Q: How can a helical minibinder grip a surface made largely of strands, where nonpolar side chains lie among charges and exposed backbone groups? The target is the head-tail adaptor protein from Methylocystaceae.

Target sequence: MSAPKIGELRSRMSLEAPVDAPDDSGGMTRSYVTLANIWVKLIPLSAEARFVEQRQELAIQWIAQARWRGDVTSEMRLVDGARRLRVTSAYDPDGRRRFLLCHCEEIA

Starting binder: SEEAENEEINRTVRNFLRQAMPLIRRAARRLRPGERRYFINRLEYAGRLSADPGASEEERARYRAEVLRLIMQWNRAIRRAIREAAERGEAAQ

Here is the predicted structure of the unmutated complex.
Amino acid sequence: MSAPKIGELRSRMSLEAPVDAPDDSGGMTRSYVTLANIWVKLIPLSAEARFVEQRQELAIQWIAQARWRGDVTSEMRLVDGARRLRVTSAYDPDGRRRFLLCHCEEIA
Amino acid sequence: SEEAENEEINRTVRNFLRQAMPLIRRAARRLRPGERRYFINRLEYAGRLSADPGASEEERARYRAEVLRLIMQWNRAIRRAIREAAERGEAAQ
Repeated sequence: MSAPKIGELRSRMSLEAPVDAPDDSGGMTRSYVTLANIWVKLIPLSAEARFVEQRQELAIQWIAQARWRGDVTSEMRLVDGARRLRVTSAYDPDGRRRFLLCHCEEIA
Repeated sequence: SEEAENEEINRTVRNFLRQAMPLIRRAARRLRPGERRYFINRLEYAGRLSADPGASEEERARYRAEVLRLIMQWNRAIRRAIREAAERGEAAQ
């Protein structure tokens, strides 16, 4: 009998990987390409971070909780239609390869 | 079903490479020839094996992970090459 997972808020998000390439002006362009679609539970890190002048100084930070997978790294994105989250770190919280916790910064 | 979800994952990785490889081939001209051959050959090889119907599910998953690892290495390498070229261009002016 598995533990209950009902009652959790869940979003279906696109997990995207960056592909970098030079532009024509000596800089770089980053393109994001969908790797997979996954279910995540989004957990805000704090309410203060969400209403502090984030549009000018601070990005809203989130924890995205998903089932374990070993292929999520920093610089990937989690995207749904309205929201884009840059993954800053990803780790296994209890070492049992059941869950993945991603620290994320919301981006415009 | 689980088979349908696995098929979607395999299709998504194939689509990822189809979109990414033209960008990578064009940009690889900025790398040293050895680096260029390494990335192009390894990505094409791992990409083929990640979709190989004759491979086990575990093998395909391993090669999907290899594709992602190579892309992260690629991003670091191309980023370094662009930075180095900019530093040389500024010095040459």

A: It has to cover nonpolar surface without stranding polar groups away from water or a partner. The starting design approaches the site with its first and third helices. Every structure here, like every gain, loss or lack of change, is computed rather than measured.

Q: What does Thr12Trp + Leu68Asn do to the binder in the first round?

A: The pair is predicted to diminish binding greatly. Binder Thr12, in helix 1, originally rests against target Thr34 and Leu35, while Leu68, in helix 3, meets target Leu35, Asp71 and Met76. The variant cannot be placed reliably. Tryptophan may crowd the strand, or asparagine may suit the nonpolar patch poorly.

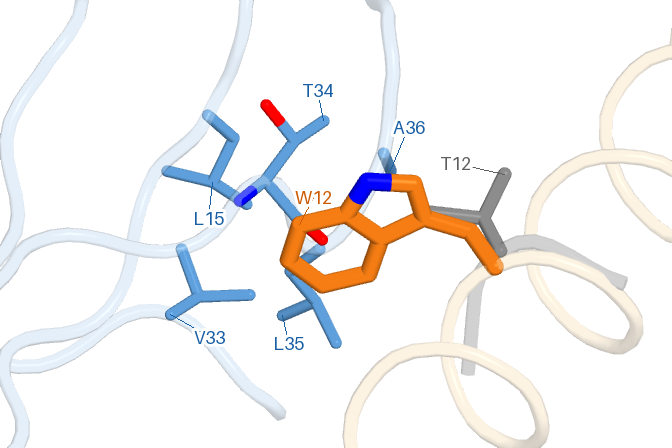
Thr12Trp is laid onto the earlier pose near target Thr34, Leu35 and Ala36, with the old side chain gray, the new one orange and target residues blue. The close-ups each come from a single predicted structure, whose polar contacts are dashed; some don't hold up in repeat predictions, and the text doesn't count them.

Q: What about Leu68Tyr + Ile82Met?

A: Together they are predicted to be neutral, so the starting design stays. Tyr68 retains target Leu35 and Met76 but loses Asp71. Farther along helix 3, Met82 keeps target Pro22 while giving up Gly27 and Met28. Binder Phe16 also loses target Ala17, so the contacts alone do not explain the tie.

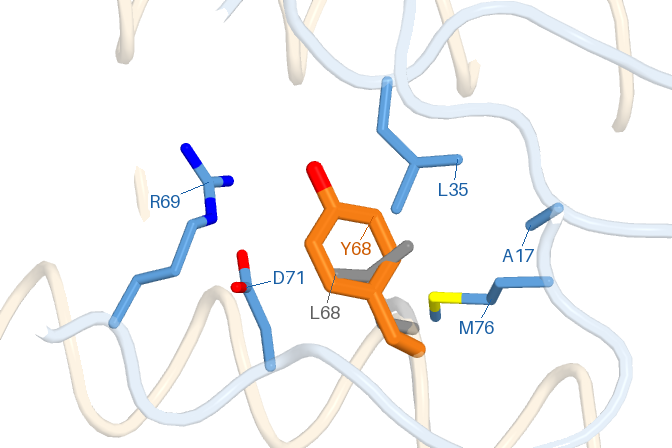
Leu68Tyr is shown with target Leu35, Asp71 and Met76.

Q: And Leu68Lys + Arg79Ser?

A: This variant is far inferior by the score and has no dependable pose. Lysine puts a charge where leucine meets target Leu35 and Met76, albeit near Asp71. Serine removes the long helix 3 side chain that lies against target Met28. Either edit could be responsible.

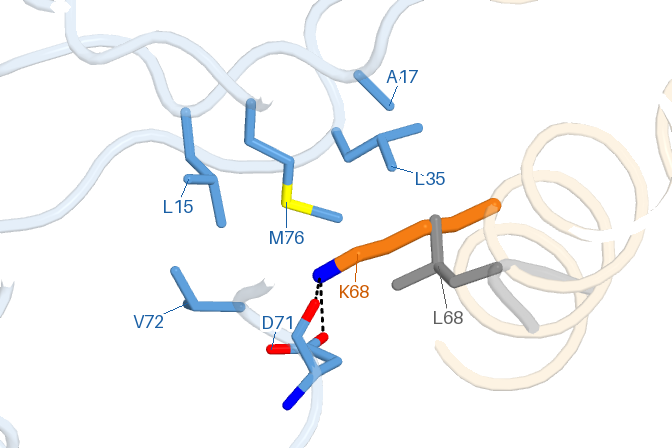
Leu68Lys appears with target Leu35, Asp71 and Met76.

Q: How does Val13Phe fare?

A: It is predicted to boost binding greatly and gives the best design so far. Val13, in helix 1, makes no lasting target contact, whereas phenylalanine reaches target Leu35. The larger ring probably covers nonpolar surface beyond valine's reach. Binder Phe16 and Ile78 also gain target Thr34 and Ala21, respectively, while binder Thr12 loses target Leu35 and binder Leu68 loses target Met76.

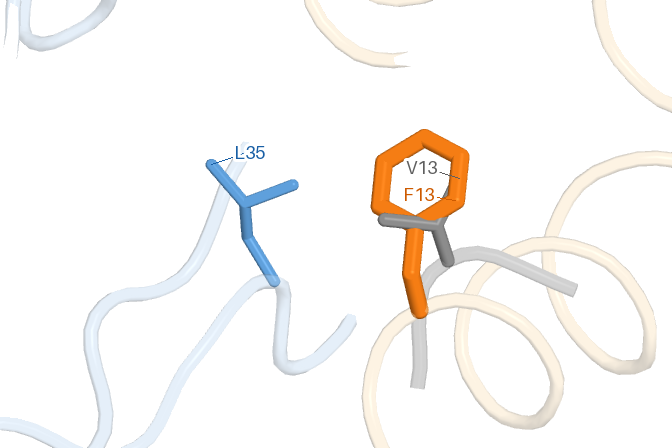
Val13Phe is shown beside target Leu35.

Q: What follows from Leu23Ile + Trp74Phe?

A: The variant is predicted to bind more tightly, and both edits carry forward. In helix 1, isoleucine keeps leucine's contact with target Val19. In helix 3, phenylalanine gives up tryptophan's hydrogen bond to the backbone of target Asp20 and only grazes that residue. Binder Ala65 gains target Asp71 and binder Leu68 regains target Met76, though binder Ile78 loses target Pro22. The helices may sit better overall, but neither edit can be credited alone.

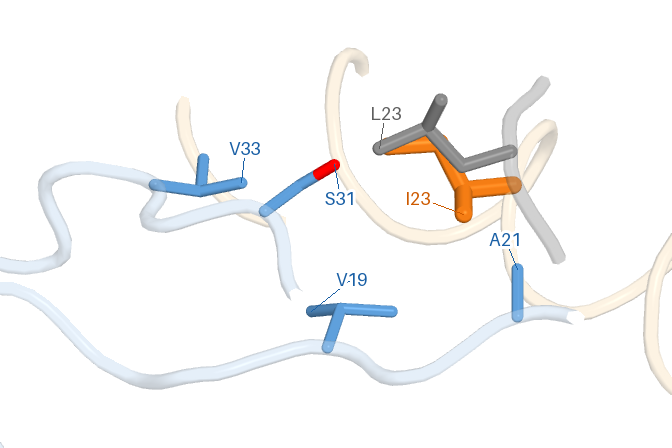
Leu23Ile is shown with target Val19, Ala21 and Val33.

Q: What happens with Phe16Thr + Asn75Arg?

A: The combination is predicted to be strongly deleterious, leaving the pose uncertain. In the best design so far, Phe16 of helix 1 spans target Ala17, Val33, Thr34 and Leu35, and Asn75 of helix 3 hydrogen-bonds to the backbone of target Pro18 and Asp20. Threonine is probably too small for the first role, and arginine may be too long for the second.

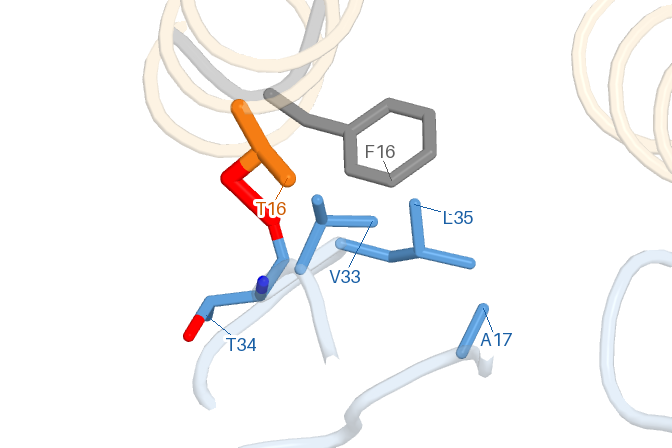
Phe16Thr appears with target Ala17, Val33, Thr34 and Leu35.

Q: And Arg79Glu?

A: Predicted binding is greatly diminished, and no reliable placement emerges. Binder Arg79 lies near the like charge of target Arg30, but at this stage it also forms a salt bridge with target Asp20 and leans on Met28. Glutamate would turn that bridge into a repulsion, which plausibly outweighs any attraction to target Arg30.

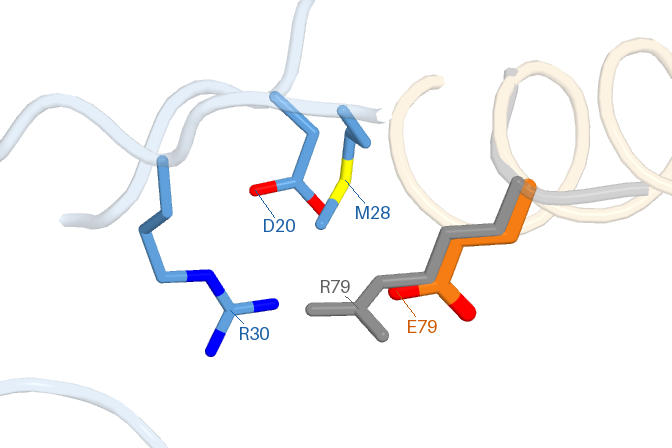
Arg79Glu is laid onto the earlier pose near target Asp20, Met28 and Arg30.

Q: How does the round with Ala65Ser + Leu68Phe go?

A: By the score, it is far inferior. Ala65, in helix 3, sits against target Asp71, whereas serine only brushes Gly70 and Asp71. Phe68 keeps target Leu35, Asp71 and Met76 and adds Ala17, so an added contact need not mean a better design. Bulk alone is a doubtful explanation, since tyrosine at 68 is tolerated in an earlier pair, and serine may share the blame.

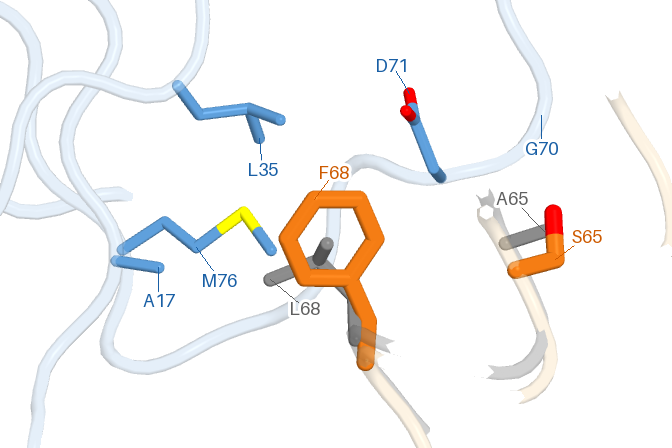
Ala65Ser + Leu68Phe is shown with target Ala17, Leu35, Gly70, Asp71 and Met76.

Q: What does Thr12Asp do?

A: It is predicted to be neutral and is not kept. Threonine now touches target Ala36, and aspartate does the same. The position seems to accommodate a small polar side chain whether or not it is charged.

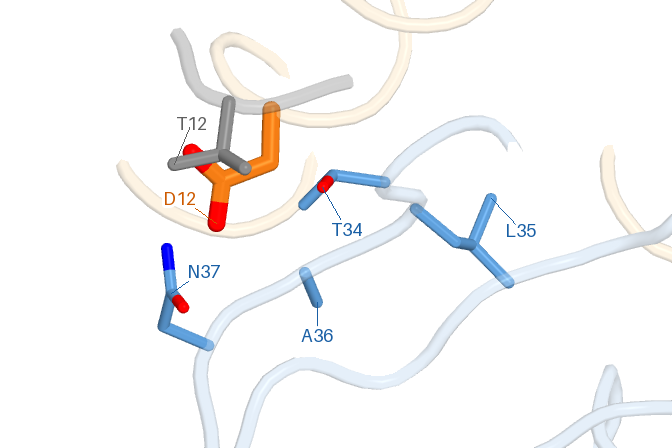
Thr12Asp appears beside target Thr34, Leu35, Ala36 and Asn37.

Q: What about Phe13Gln + Phe74Glu?

A: This variant is predicted to bind far more weakly, with no trustworthy pose. Glutamine replaces the ring covering target Leu35, and glutamate introduces a negative charge where Phe74 skims target Asp20. Lost nonpolar cover and charge repulsion are both plausible, and this round cannot separate them.

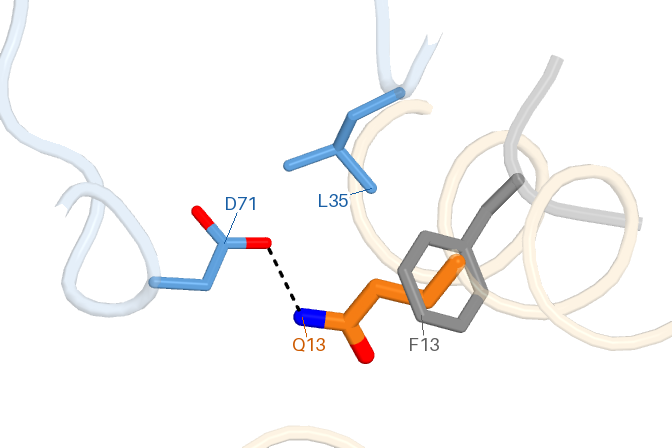
Phe13Gln is shown with target Leu35 and Asp71.

Q: And Arg79Tyr?

A: The edit is predicted to be strongly deleterious. Tyrosine still lies against target Met28, but the salt bridge to target Asp20 disappears. Helix 1 suffers too: Glu8 loses its salt bridge to target Arg12, and binder Thr12 and Phe16 lose target Ala36 and Thr34, respectively. Taken with the glutamate result, this suggests that positive charge matters here and that covering Met28 is insufficient.

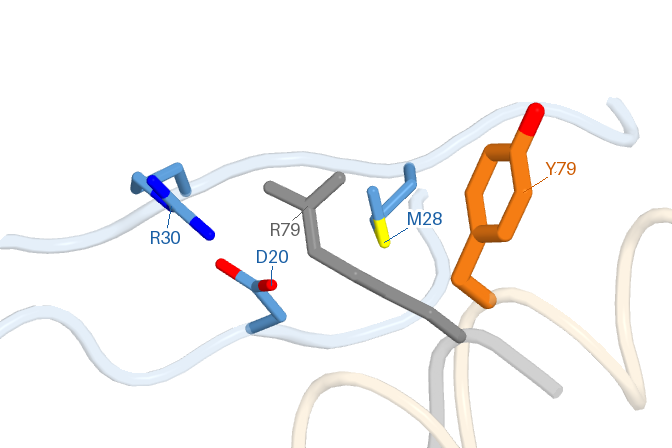
Arg79Tyr appears with target Asp20, Met28 and Arg30.

Q: What comes of Glu90Asp?

A: The score is essentially unchanged, and Glu90 stays. This binder loop position has no persistent target contact with either side chain, so shortening it while keeping its charge probably alters little at the interface.

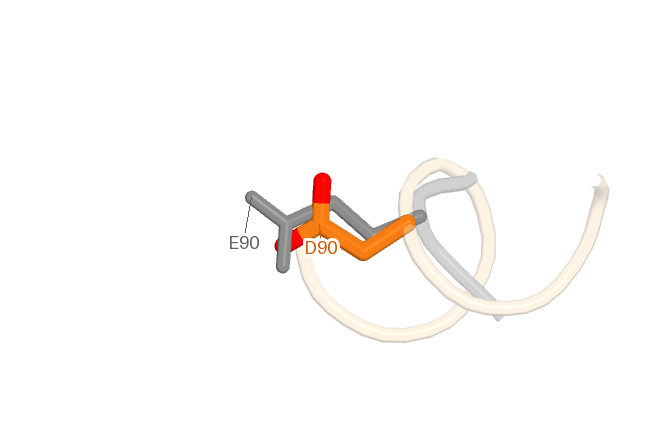
Glu90Asp is shown with no target residue close enough to draw.

Q: How about Phe16Glu?

A: It is predicted to diminish binding sharply, and the binder's placement becomes uncertain. The ring covering target Ala17, Val33, Thr34 and Leu35 gives way to a carboxylate, which is costly to bury against a mostly nonpolar surface. Because this edit comes alone, it points to Phe16 as an important anchor.

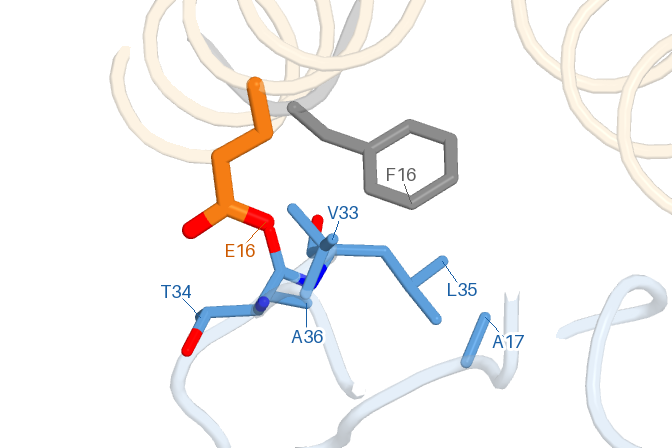
Phe16Glu is laid onto the earlier pose near target Ala17, Val33, Thr34 and Leu35.

Q: What does Ile71Val change?

A: The predicted effect is neutral, and the edit is not carried forward. Either side chain at this helix 3 position makes only glancing contact with target Pro18 and Val19, so trimming it presumably costs little. Binder Ala65 loses target Asp71 without an evident penalty.

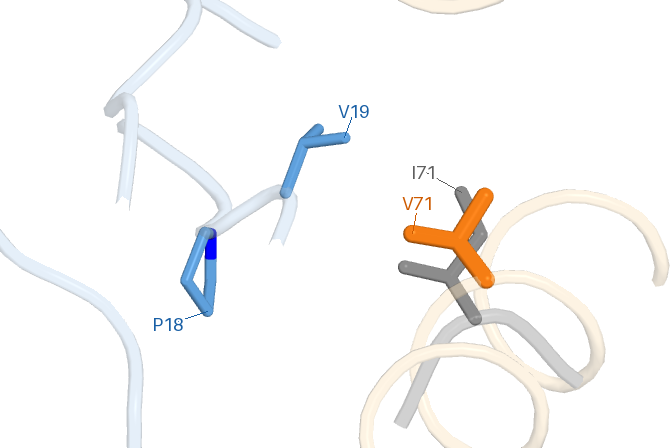
Ile71Val appears beside target Pro18 and Val19.

Q: And Leu68Val?

A: It is predicted to be beneficial and joins the best design so far. Valine meets the same target residues as leucine, namely Leu35, Asp71 and Met76, so the contacts do not explain the gain. One possibility is that the shorter side chain fits more comfortably while keeping the patch covered.

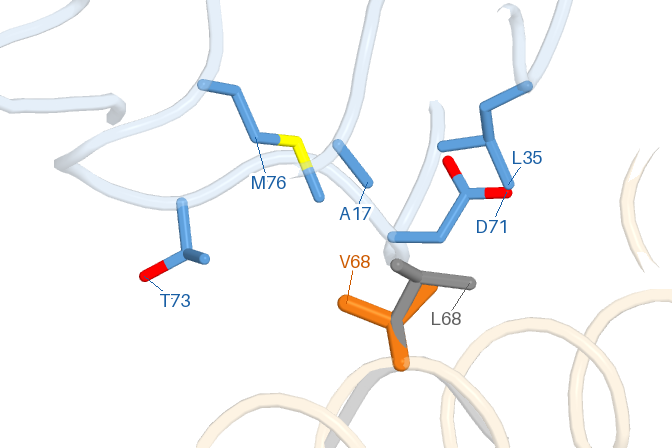
Leu68Val is shown with target Leu35, Asp71 and Met76.

Q: What happens with Thr12Ile + Ile71Tyr?

A: Much weaker binding is predicted, and the pose is unresolved. Beforehand, binder Thr12 meets target Ala36, and binder Ile71 just reaches target Pro18 and Val19. Tyrosine might crowd that strand, since light contact does not guarantee spare room, but a cost from isoleucine at 12 cannot be excluded.

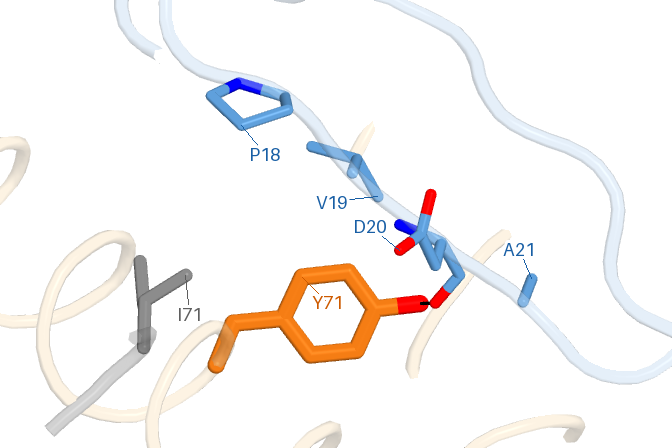
Ile71Tyr appears with target Pro18, Val19, Asp20 and Ala21.

Q: How does the binder fare with Ala27Arg + Arg30Pro?

A: It is markedly inferior by the score. In helix 1, Ala27 touches target Ala21; arginine extends this to Asp20 and Pro22 and hydrogen-bonds to the Asp20 backbone. Proline, however, loses binder Arg30's contact with target Pro22. In helix 3, Met72 and Ile78 gain target Met76 and Met28, while binder Asn75 and Ile82 lose target Val19 and Pro22. Proline's tendency to disrupt helices may outweigh the new hydrogen bond, although neither edit is isolated.

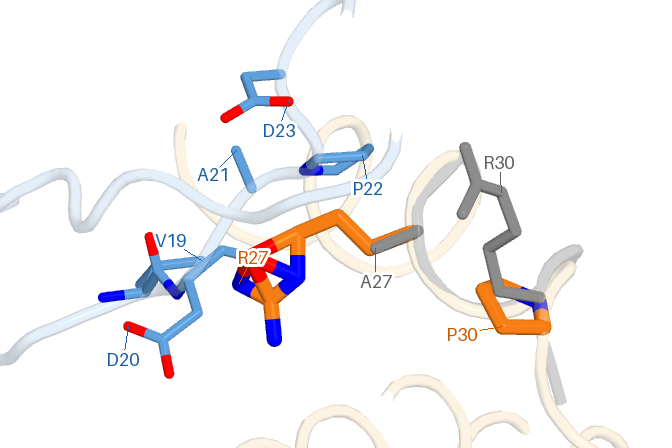
Ala27Arg + Arg30Pro is shown with target Asp20, Ala21 and Pro22.

Q: What about Asn75Tyr?

A: It is predicted to be highly deleterious, with no reliable bound arrangement. Asparagine's compact amide hydrogen-bonds to the backbone of target Pro18 and Asp20 while nestling against Val19 and Asp20. A bulky phenol probably cannot reproduce that geometry, a reading that also fits the earlier pair containing Asn75Arg.

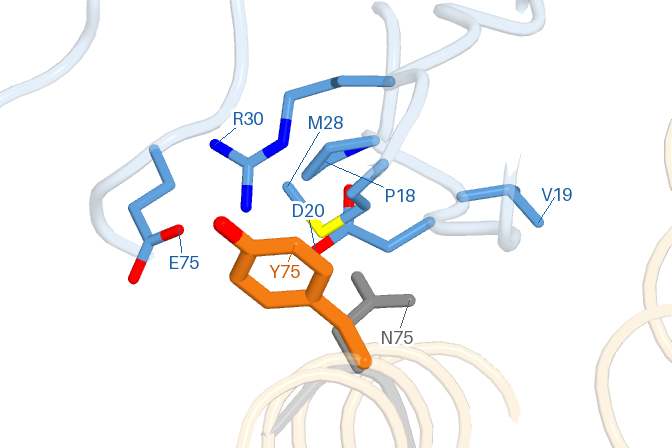
Asn75Tyr is laid onto the earlier pose near target Pro18, Val19 and Asp20.

Q: Which design is best overall?

A: The one carrying Val13Phe + Leu23Ile + Leu68Val + Trp74Phe. It is far superior to the start by the score, and its interface is predicted with confidence.

Final binder: SEEAENEEINRTFRNFLRQAMPIIRRAARRLRPGERRYFINRLEYAGRLSADPGASEEERARYRAEVVRLIMQFNRAIRRAIREAAERGEAAQ

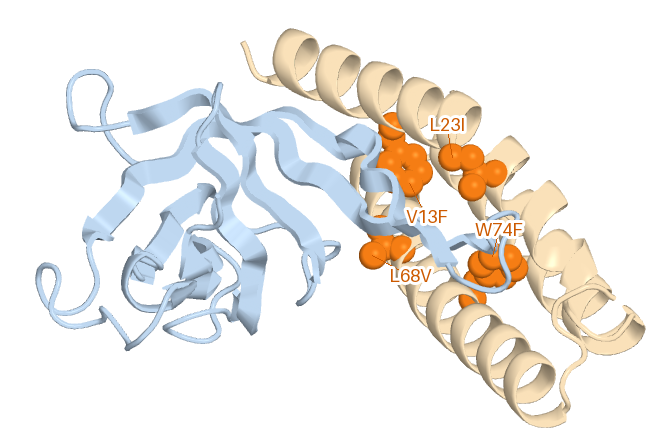
The whole final complex shows the target in pale blue and the binder in pale orange, with side chains that differ from the start as orange spheres.

Q: What does this target want from a binder?

A: The predictions favor nonpolar cover around target Leu35, supplied by phenylalanines at binder positions 13 and 16 and by valine, in preference to leucine, at 68. They also favor precise polar partners: Asn75 for the backbone of target Pro18 and Asp20, and Arg79 for the charge of target Asp20. Binder Ile23 and Phe74 are favored as a pair. Binder Ile24, Ala27, Arg30, Ile78 and Ile82 extend the interface over target Val19, Ala21, Pro22 and Met28, though their individual contributions remain unknown.

There is some latitude for aspartate at binder positions 12 and 90 and for valine at 71. The clearest things to avoid are a negative charge at 16, a bulky ring at 75, and glutamate or tyrosine at 79. With less certainty, because the evidence comes from paired edits, the predictions also disfavor glutamine at 13, asparagine or lysine at 68, an acid at 74, large rings at 12 or 71, serine at 65 combined with phenylalanine at 68, and proline at 30 in helix 1.